# Reshaping an antibody Fv against Moraxella PrtN

The target was the pyocin activator protein PrtN from Moraxella, or possibly one domain of it. The site lay along a short helix near the N-terminus and the loops on either side.

Target sequence: MQISTQDYLFLQFGRLVISLDDVCAVYFPQLKRTQITRKAGEQGFPFPCFRLVDSQKAPYFVHVSELAKAFDKARTTVNSDHAKLHA

Starting Fv: VH: EVQLVESGGGLIQPGGSLRLSCSASEFDISDSVMTWVRQAPGKGLEWVSIILPTSGTNYADSVKGRFSISRDDSRNTLYLQMNSLRAEDTAVYYCARLEPYGPTGYNRNALDIWGQGTMVTVSS VL: QSALTQPPSASGSPGQSVTISCTGTRSDVENADYVSWYQQHPGKAPKLIISEAKKRPSGVPARFSGSKSGNRASLTVSGLQTEDEADYYCSSFAINQLTLVFGTGTKVTVL

Modelled complex:
């Protein structure tokens, strides 16, 4: 049985709503904290980021479902491009 | 206290159906990984089913297609629907929580809270 | 579905040590680091005594210890006491398959 992306990400991070800092520590390790905050504020990640309170100092979060959706979309796009190049 | 309490066991004829319930206290099943584990009289522990907060589920091969795990987050209750029951399904059924993931990166490997169990007897 | 292999029984006198092994094939056990151990007294629910191969939950006596060597995990009960007479099960969670596997169980007898 192959586990879904969403189920795997839940088991990996332990939460449904995951801090963006935790996501980036694993998947965007080259980004510094200020780069993460700026990129989130510009909606520059392939998944929506949100804050729980209305404050410029509040941390960003990602719902596990949106993170999984972004990962699955990226994989689907790459698989399609790969198949076209090697057909 | 953090607690799990199973109910709904009883005597049933082969081919019958039962629904087991597991009520949780002082933690939310909505963000927990929950399991069912059974133990036939005089035998060892056998995993039955698992459900994730993301709604992923799986079953032991011996019960696939006959048993269905679910939860009701508003009642903080886990369920096991058991259909087409067989004599070999006779067991004490436990619900159990997989250890919560901590901020230090604990893996969810172990069942840290167990209920007392409910007995299901399938006999002609 | 596979079970992890444990010896069916083990025994010792009070004050001695008993060691129980837990083994499986590579396909049945993803990593010995993630093995957990449960104690079950007659008529009672199982109780977690070791997680992540070596960690004792709060309230578990220090005489219970876990170890690993390669793909084999072990539970040692040192300073054996009469209340340690129980069944012991190892377990492993296969994350990629969403499956939980229990060992065959070991009855520990205090002589």
């Amino acid at each position: 049985m192959q586990i879904s992306t969403q189920d795997y990400l839940f088991l990996q991070f332990g939460r449904l709503v995951i801090s963006l800092d935790d996501v980036c520590a694993v998947y965007f390790p080259q980004l510094k904290r200020t780069q993460i905050t700026r990129k989130a504020g510009e909606q520059g990640f392939p998944f929506p980021c949100f804050r729980l309170v209305d404050s410029q100092k509040a941390p960003y979060f990602v719902h596990v479902s949106e993170l999984a959706k972004a990962f699955d979309k990226a994989r689907t796009t790459v698989n399609s491009d790969h198949a076209k190049l090697h057909a | 206290e953090v607690q799990l309490v199973e109910s709904g066991g009883g005597l049933i004829q082969p081919g019958g159906s039962l629904r087991l319930s597991c009520s949780a206290s002082e933690f939310d099943i909505s963000d927990s990984v929950m399991t069912w584990v059974r133990q036939a009289p005089g035998k060892g522990l056998e995993w039955v089913s698992i459900i994730l907060p993301t709604s992923g589920t799986n079953y032991a091969d011996s019960v696939k297609g006959r048993f269905s795990i679910s939860r009701d987050d508003s009642r903080n209750t886990l369920y096991l629907q058991m259909n087409s029951l067989r004599a070999e399904d006779t067991a004490v059924y436990y619900c159990a929580r997989l250890e919560p993931y901590g901020p230090t990166g604990y893996n969810r490997n172990a069942l840290d809270i167990w209920g007392q169990g409910t007995m299901v007897t399938v006999s002609s | 579905q596979s079970a992890l292999t444990q010896p069916p029984s083990a025994s010792g006198s009070p004050g001695q040590s008993v060691t129980i092994s837990c083994t499986g094939t590579r396909s049945d056990v993803e990593n010995a680091d993630y093995v957990s151990w449960y104690q079950q007294h007659p008529g009672k629910a199982p109780k977690l005594i070791i997680s992540e191969a070596k960690k004792r939950p709060s309230g578990v006596p220090a005489r219970f210890s876990g170890s690993k060597s390669g793909n084999r995990a072990s539970l040692t009960v040192s300073g054996l006491q009469t209340e340690d007479e129980a069944d012991y099960y190892c377990s492993s969670f296969a994350i990629n398959q969403l499956t939980l596997v229990f060992g065959t169980g070991t009855k520990v007898t205090v002589l």

Structures and binding outcomes here all came from computational prediction, and none was measured in an experiment. Antibody residues carry H: or L: for the heavy or light chain and are numbered sequentially along each, while target residues have no prefix.

At the start, CDR-H2 lay against Gln6, Asp7, Phe10 and Leu11 on the helix, CDR-H3 reached its far end around Gly14, and CDR-L3 met Ile3 and Leu11. Each round mutated the best design so far, called the parent.

## Round 1

H:Y106P and L:V35A changed residues with no stable target contact, while L:I95V trimmed a CDR-L3 side chain resting on Leu11. The set appeared inconsequential for predicted binding and was not kept. L:Val95 held Leu11 and added Tyr8, and L:Phe93 also reached Leu11, so the light chain seemed able to repack around a slightly smaller hydrophobe.

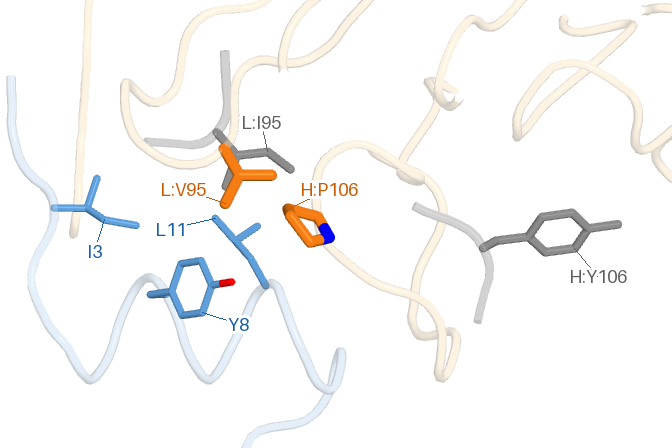
L:I95V and H:Y106P, with old side chains gray, new ones orange, and target residues Ile3, Tyr8 and Leu11 blue. The close-ups each come from a single predicted structure, whose polar contacts are dashed; the text goes by what most predictions agree on, which may be fewer bonds.

## Round 2

H:Y101R and H:R108S altered CDR-H3. The tyrosine had covered Phe13 and Gly14 and hydrogen-bonded to the Gln12 backbone, and the arginine had lain across Phe10 and Leu11 while bonding to the Gly14 backbone. The changes seemed to do nothing to predicted affinity, and the parent stayed. H:Ser108 lost contact, as did L:Leu98 with Ile3, but H:Arg101 packed against Leu11 and Gly14 and bonded to the Leu11 backbone, perhaps compensating.

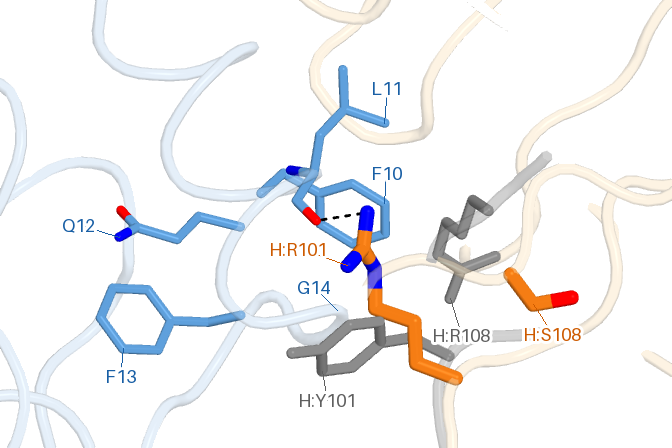
H:Y101R and H:R108S beside Phe10 through Gly14.

## Round 3

H:L52F enlarged a CDR-H2 residue lying on Asp7 and Leu11. H:T54S shortened a neighbour that touched Gln6, Asp7 and Phe10 and hydrogen-bonded to Asp7, and H:P103G replaced a proline grazing Arg15. With these swapped in, the Fv ended up a far weaker predicted binder, with no reliable pose. Crowding by the ring, loss of the threonine methyl or a looser CDR-H3 could each have contributed.

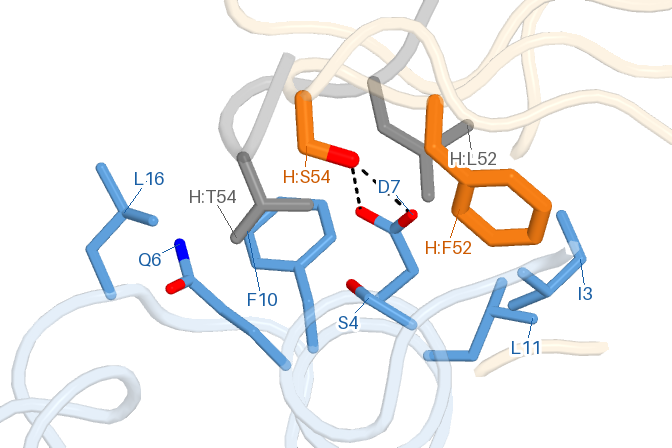
H:T54S and H:L52F near Gln6, Asp7, Phe10 and Leu11.

## Round 4

H:P53R replaced the CDR-H2 proline seated on Phe10 and Leu16. It came with L:I95V at the Leu11 contact and L:Q97N at a residue brushing Met1. This variant was predicted to bind far more loosely and could not be placed with confidence. Since L:I95V had been tolerated earlier, the likeliest cause was a long, charged arginine against two hydrophobic side chains.

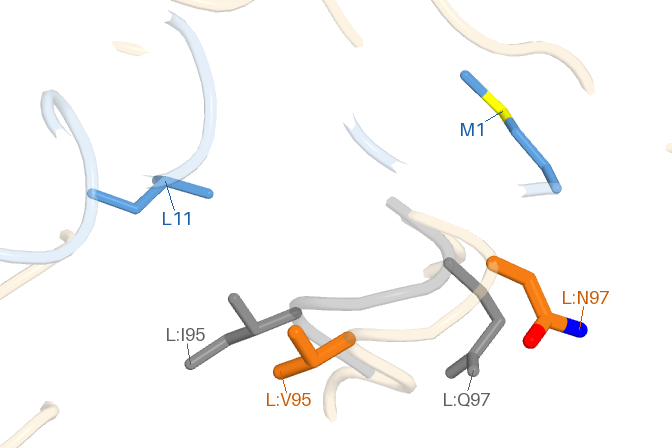
L:I95V and L:Q97N laid onto the parent's pose, with Met1 and Leu11.

## Round 5

H:L52H and H:P53D made two CDR-H2 residues polar: the leucine on Asp7 and Leu11, and the proline on Phe10 and Leu16. Afterwards the Fv showed a large loss in computed affinity relative to the parent. No dependable pose emerged. Burying polar groups, especially a carboxylate, against a greasy surface would cost them their water with little in return.

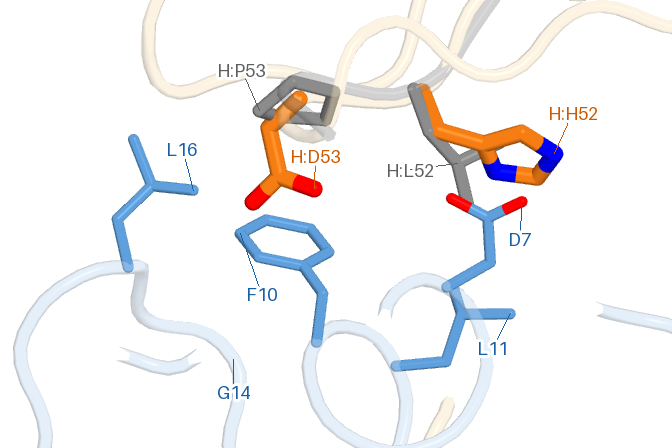
H:L52H and H:P53D laid onto the parent's pose, with Asp7, Phe10, Leu11 and Leu16.

## Round 6

H:T54R replaced the threonine bonded to Asp7, and H:T57Q changed a residue just touching Met1. So modified, the Fv's predicted affinity fell sharply, and its placement became uncertain. Arginine might seem a natural partner for Asp7, but the threonine sat close against the helix, where a much longer side chain probably lacked room.

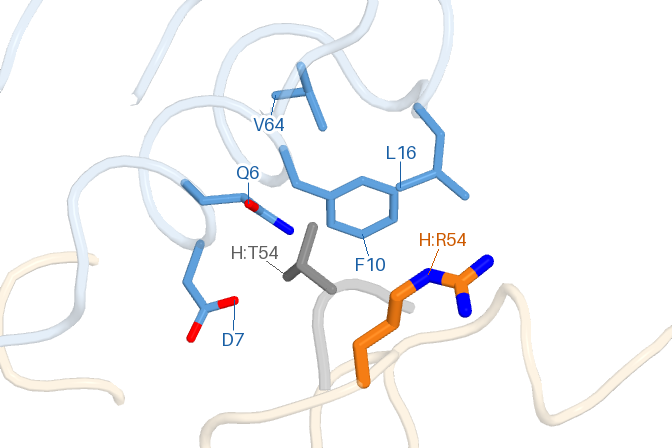
H:T54R among Gln6, Asp7, Phe10, Leu16 and Val64.

## Round 7

H:P53M changed the proline on Phe10 and Leu16, and H:G56R the glycine whose backbone bonded to Asp7. The pair appeared severely detrimental to predicted binding, leaving no trustworthy pose. Methionine is hydrophobic, so polarity at H:53 could not explain this. Proline and glycine both have unusual backbone preferences, and losing either may have distorted the CDR-H2 turn.

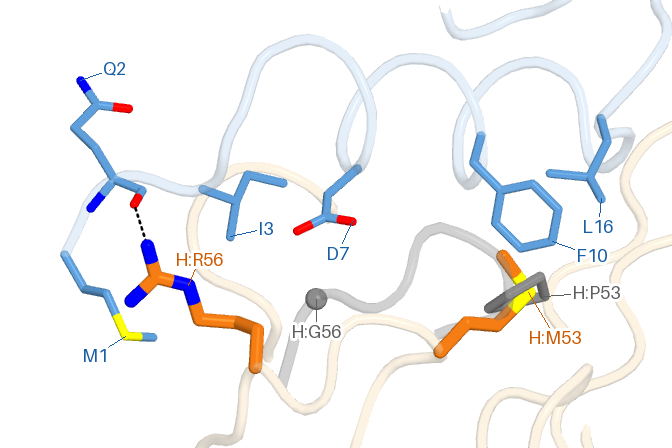
H:G56R and H:P53M with Met1, Asp7, Phe10 and Leu16.

## Round 8

H:D31E lengthened a CDR-H1 residue grazing Phe10, while H:P100V and H:T104P changed CDR-H3 residues without persistent contacts. The changes seemed to help predicted binding, and this became the parent. H:Val100 and L:Phe93 now packed against Leu11, whereas H:Glu31 only brushed Phe10 and Leu16 and H:Pro104 had no settled contact. Better burial of Leu11 by a reshaped loop was plausible, although no single mutation could be credited.

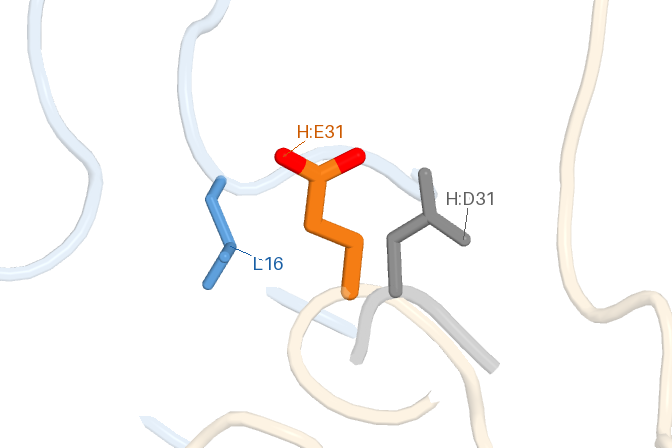
H:D31E beside Leu16.

## Round 9

H:V33A shrank a CDR-H1 side chain on Phe10, and L:I95V shrank the isoleucine on Leu11. With both swapped in, the Fv ended up a stronger predicted binder and was carried forward. H:Ala33 scarcely reached Phe10 and L:Val95 kept Leu11, while H:Leu52 gained Phe10 and H:Val100 gained Gly14. Removing bulk may have let the helix settle closer to those other residues.

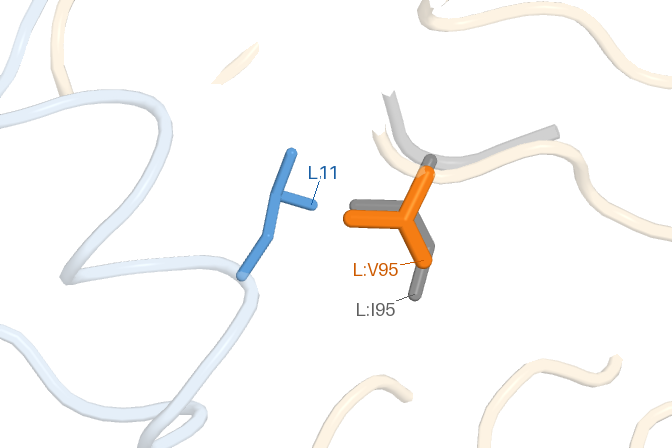
L:I95V beside Leu11.

## Round 10

H:E31L changed a glancing contact with Phe10 and Leu16, H:G56Y replaced the glycine bonded to Asp7, and L:L98Q altered the leucine on Ile3. This Fv was predicted to bind more loosely than the parent. H:Leu31 and L:Gln98 kept similar contacts, but H:Tyr56 leaned on Asp7 without the backbone bond. Packing was also lost between H:Thr54 and Asp7, H:Asn58 and Met1, and H:Val100 and Phe10, as though the ring had wedged the surfaces apart.

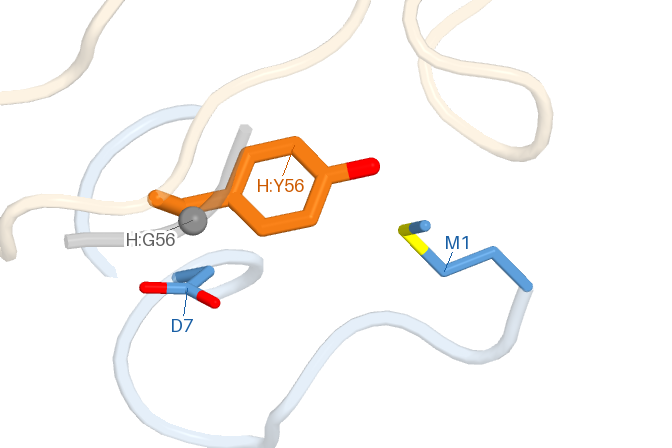
H:G56Y with Met1 and Asp7.

## Round 11

H:T54S took a methyl from the threonine on Gln6 and Asp7, and H:Y101R replaced a tyrosine now spanning Phe13, Gly14 and Arg15. Afterwards the Fv showed a large loss in expected affinity. H:Ser54 kept Gln6 and made a backbone hydrogen bond to Asp7 but no longer packed against it. H:Arg101 disengaged, though H:Glu31 gained Leu16. Because H:Y101R had been tolerated in round 2, suspicion fell on the serine.

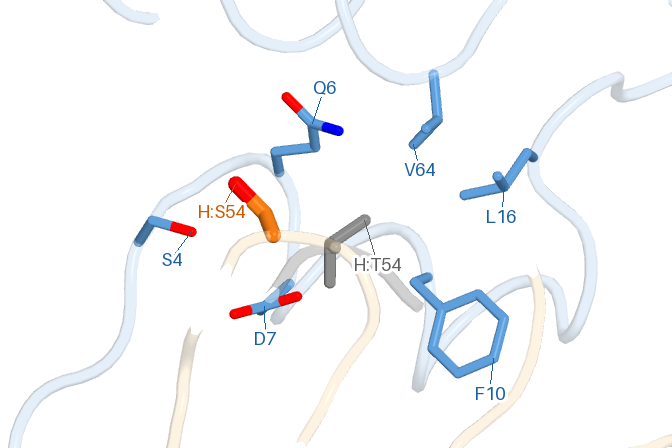
H:T54S near Gln6, Asp7, Phe10 and Leu16.

## Round 12

H:V100A cut back the valine on Phe10, Leu11 and Gly14, and H:Y101R again removed the ring along Phe13 to Arg15. Through both mutations the predicted affinity held steady, and the parent was retained. Both new residues made only marginal contacts, and H:Leu52 lost Phe10. The contacts did not explain this tolerance, but the result pointed further toward H:T54S as the trouble in round 11.

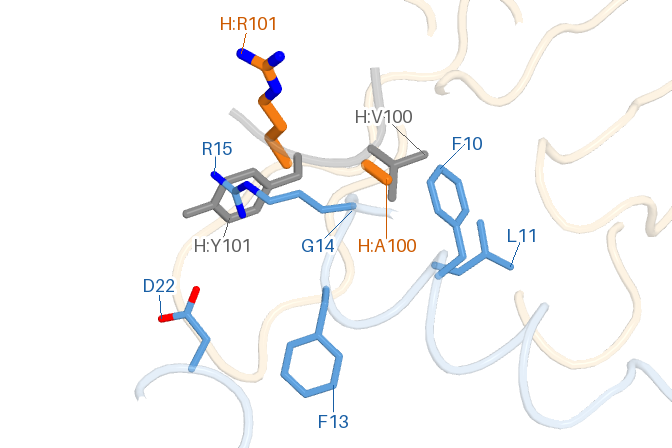
H:V100A and H:Y101R with Phe10, Leu11, Phe13, Gly14 and Arg15.

## Round 13

H:G56S added a small side chain to the glycine bonded to Asp7, and L:K54S changed a CDR-L2 residue with no regular target contact. The pair appeared detrimental to modelled binding. H:Ser56 still hydrogen-bonded to Asp7, but H:Thr54 lost its packing there, as in round 10. Even serine may have disturbed this turn, though an indirect light-chain effect remained possible.

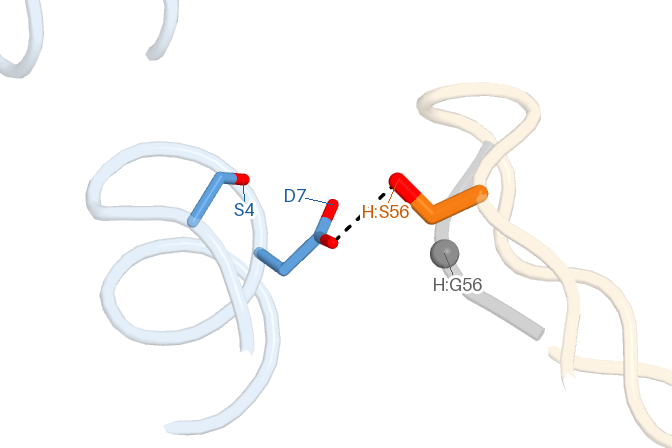
H:G56S with Ser4 and Asp7.

## Round 14

H:L52F enlarged the leucine now touching Asp7, Phe10 and Leu11, and H:Y101E put an acid in place of the ring along Phe13 to Arg15. The changes seemed to hurt predicted binding badly, and no reliable complex was obtained. Phenylalanine at H:52 had now featured in two large losses, suggesting a space too tight for it, although the glutamate could have contributed.

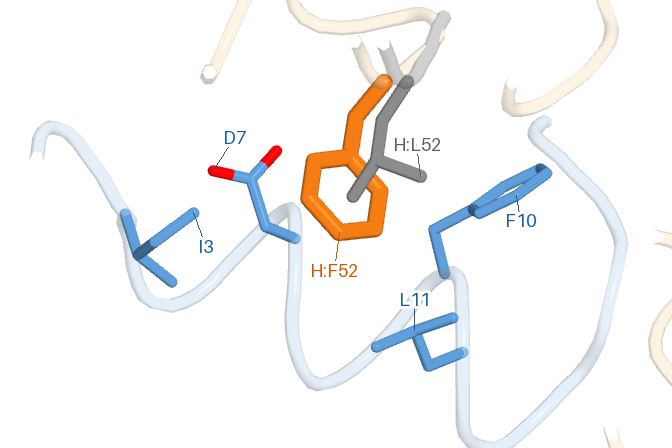
H:L52F among Ile3, Asp7, Phe10 and Leu11.

## Round 15

H:E99Y and H:Y106P changed two CDR-H3 residues that lacked stable target contacts. With them the Fv ended up a stronger predicted binder and became the parent. H:Pro106 packed against Tyr8 and Gln12, and H:Gly105 formed a backbone-to-backbone hydrogen bond with Gln12. Meanwhile H:Val100 released Phe10, H:Tyr101 released Arg15, and H:Tyr99 remained unengaged. The same proline had found no steady contact in round 1, so its fit probably depended on H:Tyr99 or the mutations inherited since.

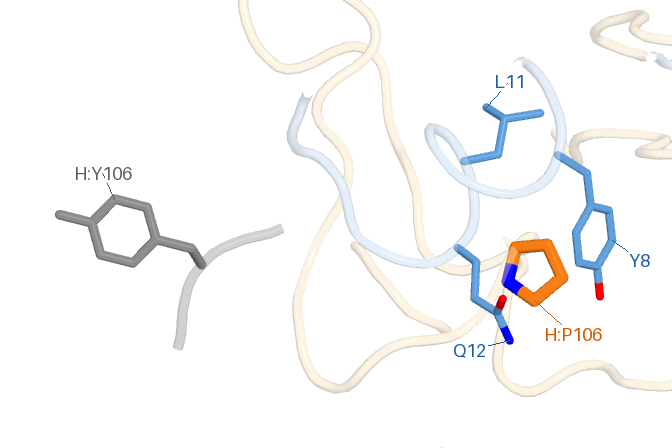
H:Y106P with Tyr8, Leu11 and Gln12, the earlier Fv laid onto the variant's pose.

## Round 16

H:P53Q replaced the proline on Phe10 and Leu16, H:G56R the glycine bonded to Asp7, and H:P106M the proline on Tyr8 and Gln12. This variant was computed to bind far more loosely, with no convincing pose. All three removed residues that shape a loop, and round 7 suggested that the two CDR-H2 positions could have been enough.

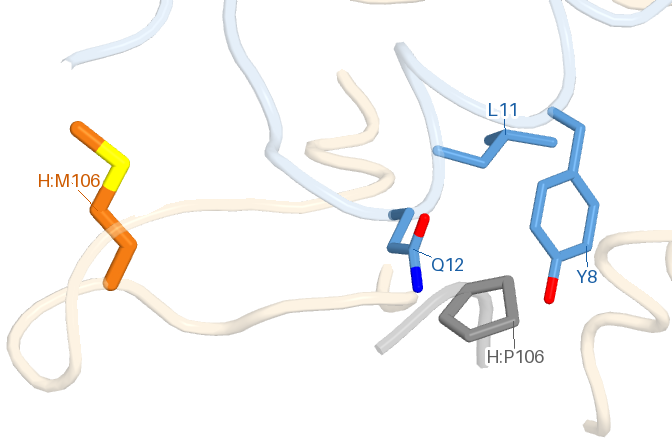
H:P106M laid onto the parent's pose, with Tyr8, Leu11 and Gln12.

## Round 17

H:S55P changed a CDR-H2 serine skimming Asp7, and L:V95N made polar the valine now on Tyr8. Afterwards the Fv showed parity in predicted affinity with the parent, which stayed. H:Pro55 still skimmed Asp7, and L:Asn95 only brushed Ile3, Tyr8 and Leu11. H:Pro104 lost Phe13 and Val26, and the H:Gly105 bond disappeared. Against that, H:Thr54 and H:Val100 gained Phe10 and H:Pro103 gained Phe13, so the shifts may have cancelled.

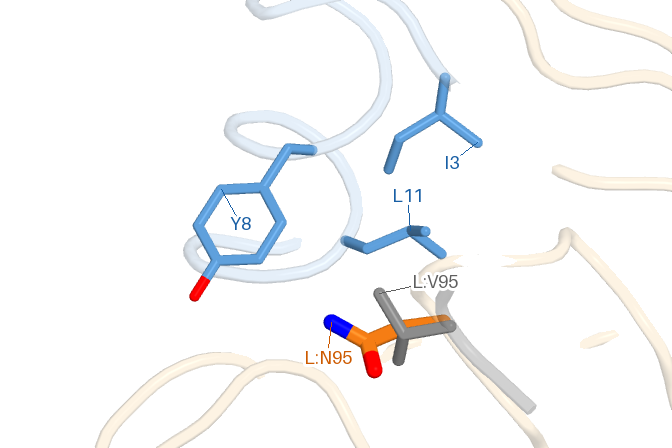
L:V95N with Ile3, Tyr8 and Leu11.

## Round 18

H:L52R replaced the leucine on Asp7, Phe10 and Leu11, H:T54V the threonine bonded to Gln6 and Asp7, and H:S55G the serine at the edge of Asp7. With these mutations the modelled affinity fell steeply, and the pose was unresolved. Valine mimics threonine's shape but lacks its hydroxyl, while arginine brought charge to a largely hydrophobic contact, and either could have been responsible.

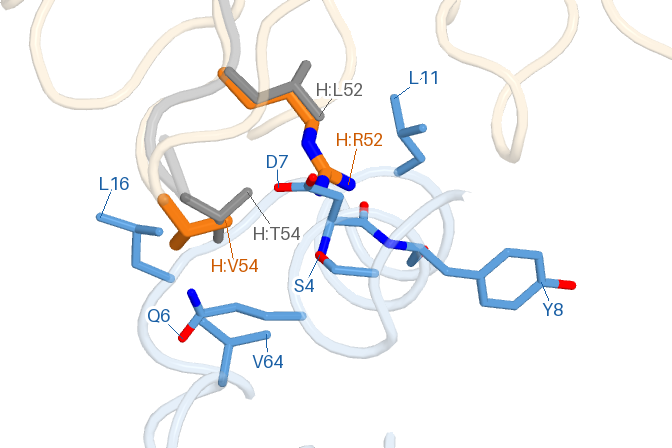
H:T54V and H:L52R laid onto the parent's pose, with Gln6, Asp7, Tyr8 and Leu11.

## The best design and what PrtN wanted

The best design came from round 15 and was predicted to bind far better than the start, with a confidently modelled interface. It carried H:D31E, H:V33A, H:E99Y, H:P100V, H:T104P, H:Y106P and L:I95V.

Final Fv: VH: EVQLVESGGGLIQPGGSLRLSCSASEFDISESAMTWVRQAPGKGLEWVSIILPTSGTNYADSVKGRFSISRDDSRNTLYLQMNSLRAEDTAVYYCARLYVYGPPGPNRNALDIWGQGTMVTVSS VL: QSALTQPPSASGSPGQSVTISCTGTRSDVENADYVSWYQQHPGKAPKLIISEAKKRPSGVPARFSGSKSGNRASLTVSGLQTEDEADYYCSSFAVNQLTLVFGTGTKVTVL

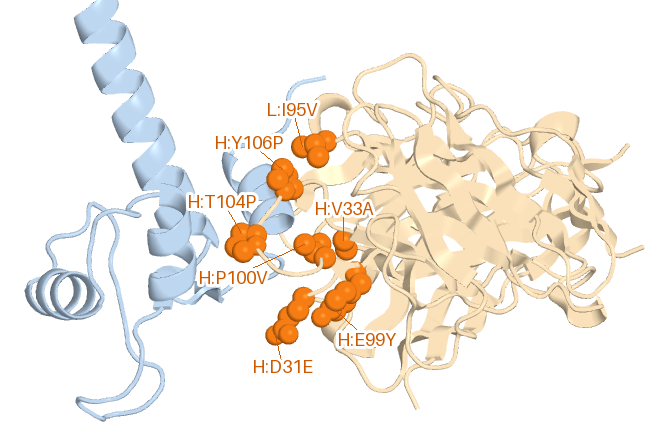
The final complex, with PrtN pale blue, the Fv pale orange and side chains that differ from the start as orange spheres.

Above all, the predictions favored a compact CDR-H2 matched to the helix. That meant an aliphatic H:Leu52 against Asp7, Phe10 and Leu11, a small, rigid H:Pro53 on Phe10 and Leu16, and hydrogen bonds to Asp7 from H:Thr54 and the H:Gly56 backbone. The threonine's methyl and hydroxyl both seemed useful. Every variant altering any of these four positions lost predicted affinity, although each carried more than one mutation. Charge and added bulk looked best avoided there, as did even serine at H:54 or H:56.

Around that core, the predictions favored modest hydrophobic side chains: H:Val100 on Leu11 and Gly14, H:Pro104 on Gln12, Phe13 and Val26, and H:Pro106 on Tyr8 and Gln12. In the light chain, L:Phe93 covered Leu11, L:Val95 met Tyr8, and L:Leu98 lay on Met1 and Ile3. These surroundings were more forgiving, since H:100, H:101, H:108 and L:95 each accepted substitution in some combination. The computed gains came from grouped mutations that refitted this outer packing and left the CDR-H2 sequence intact.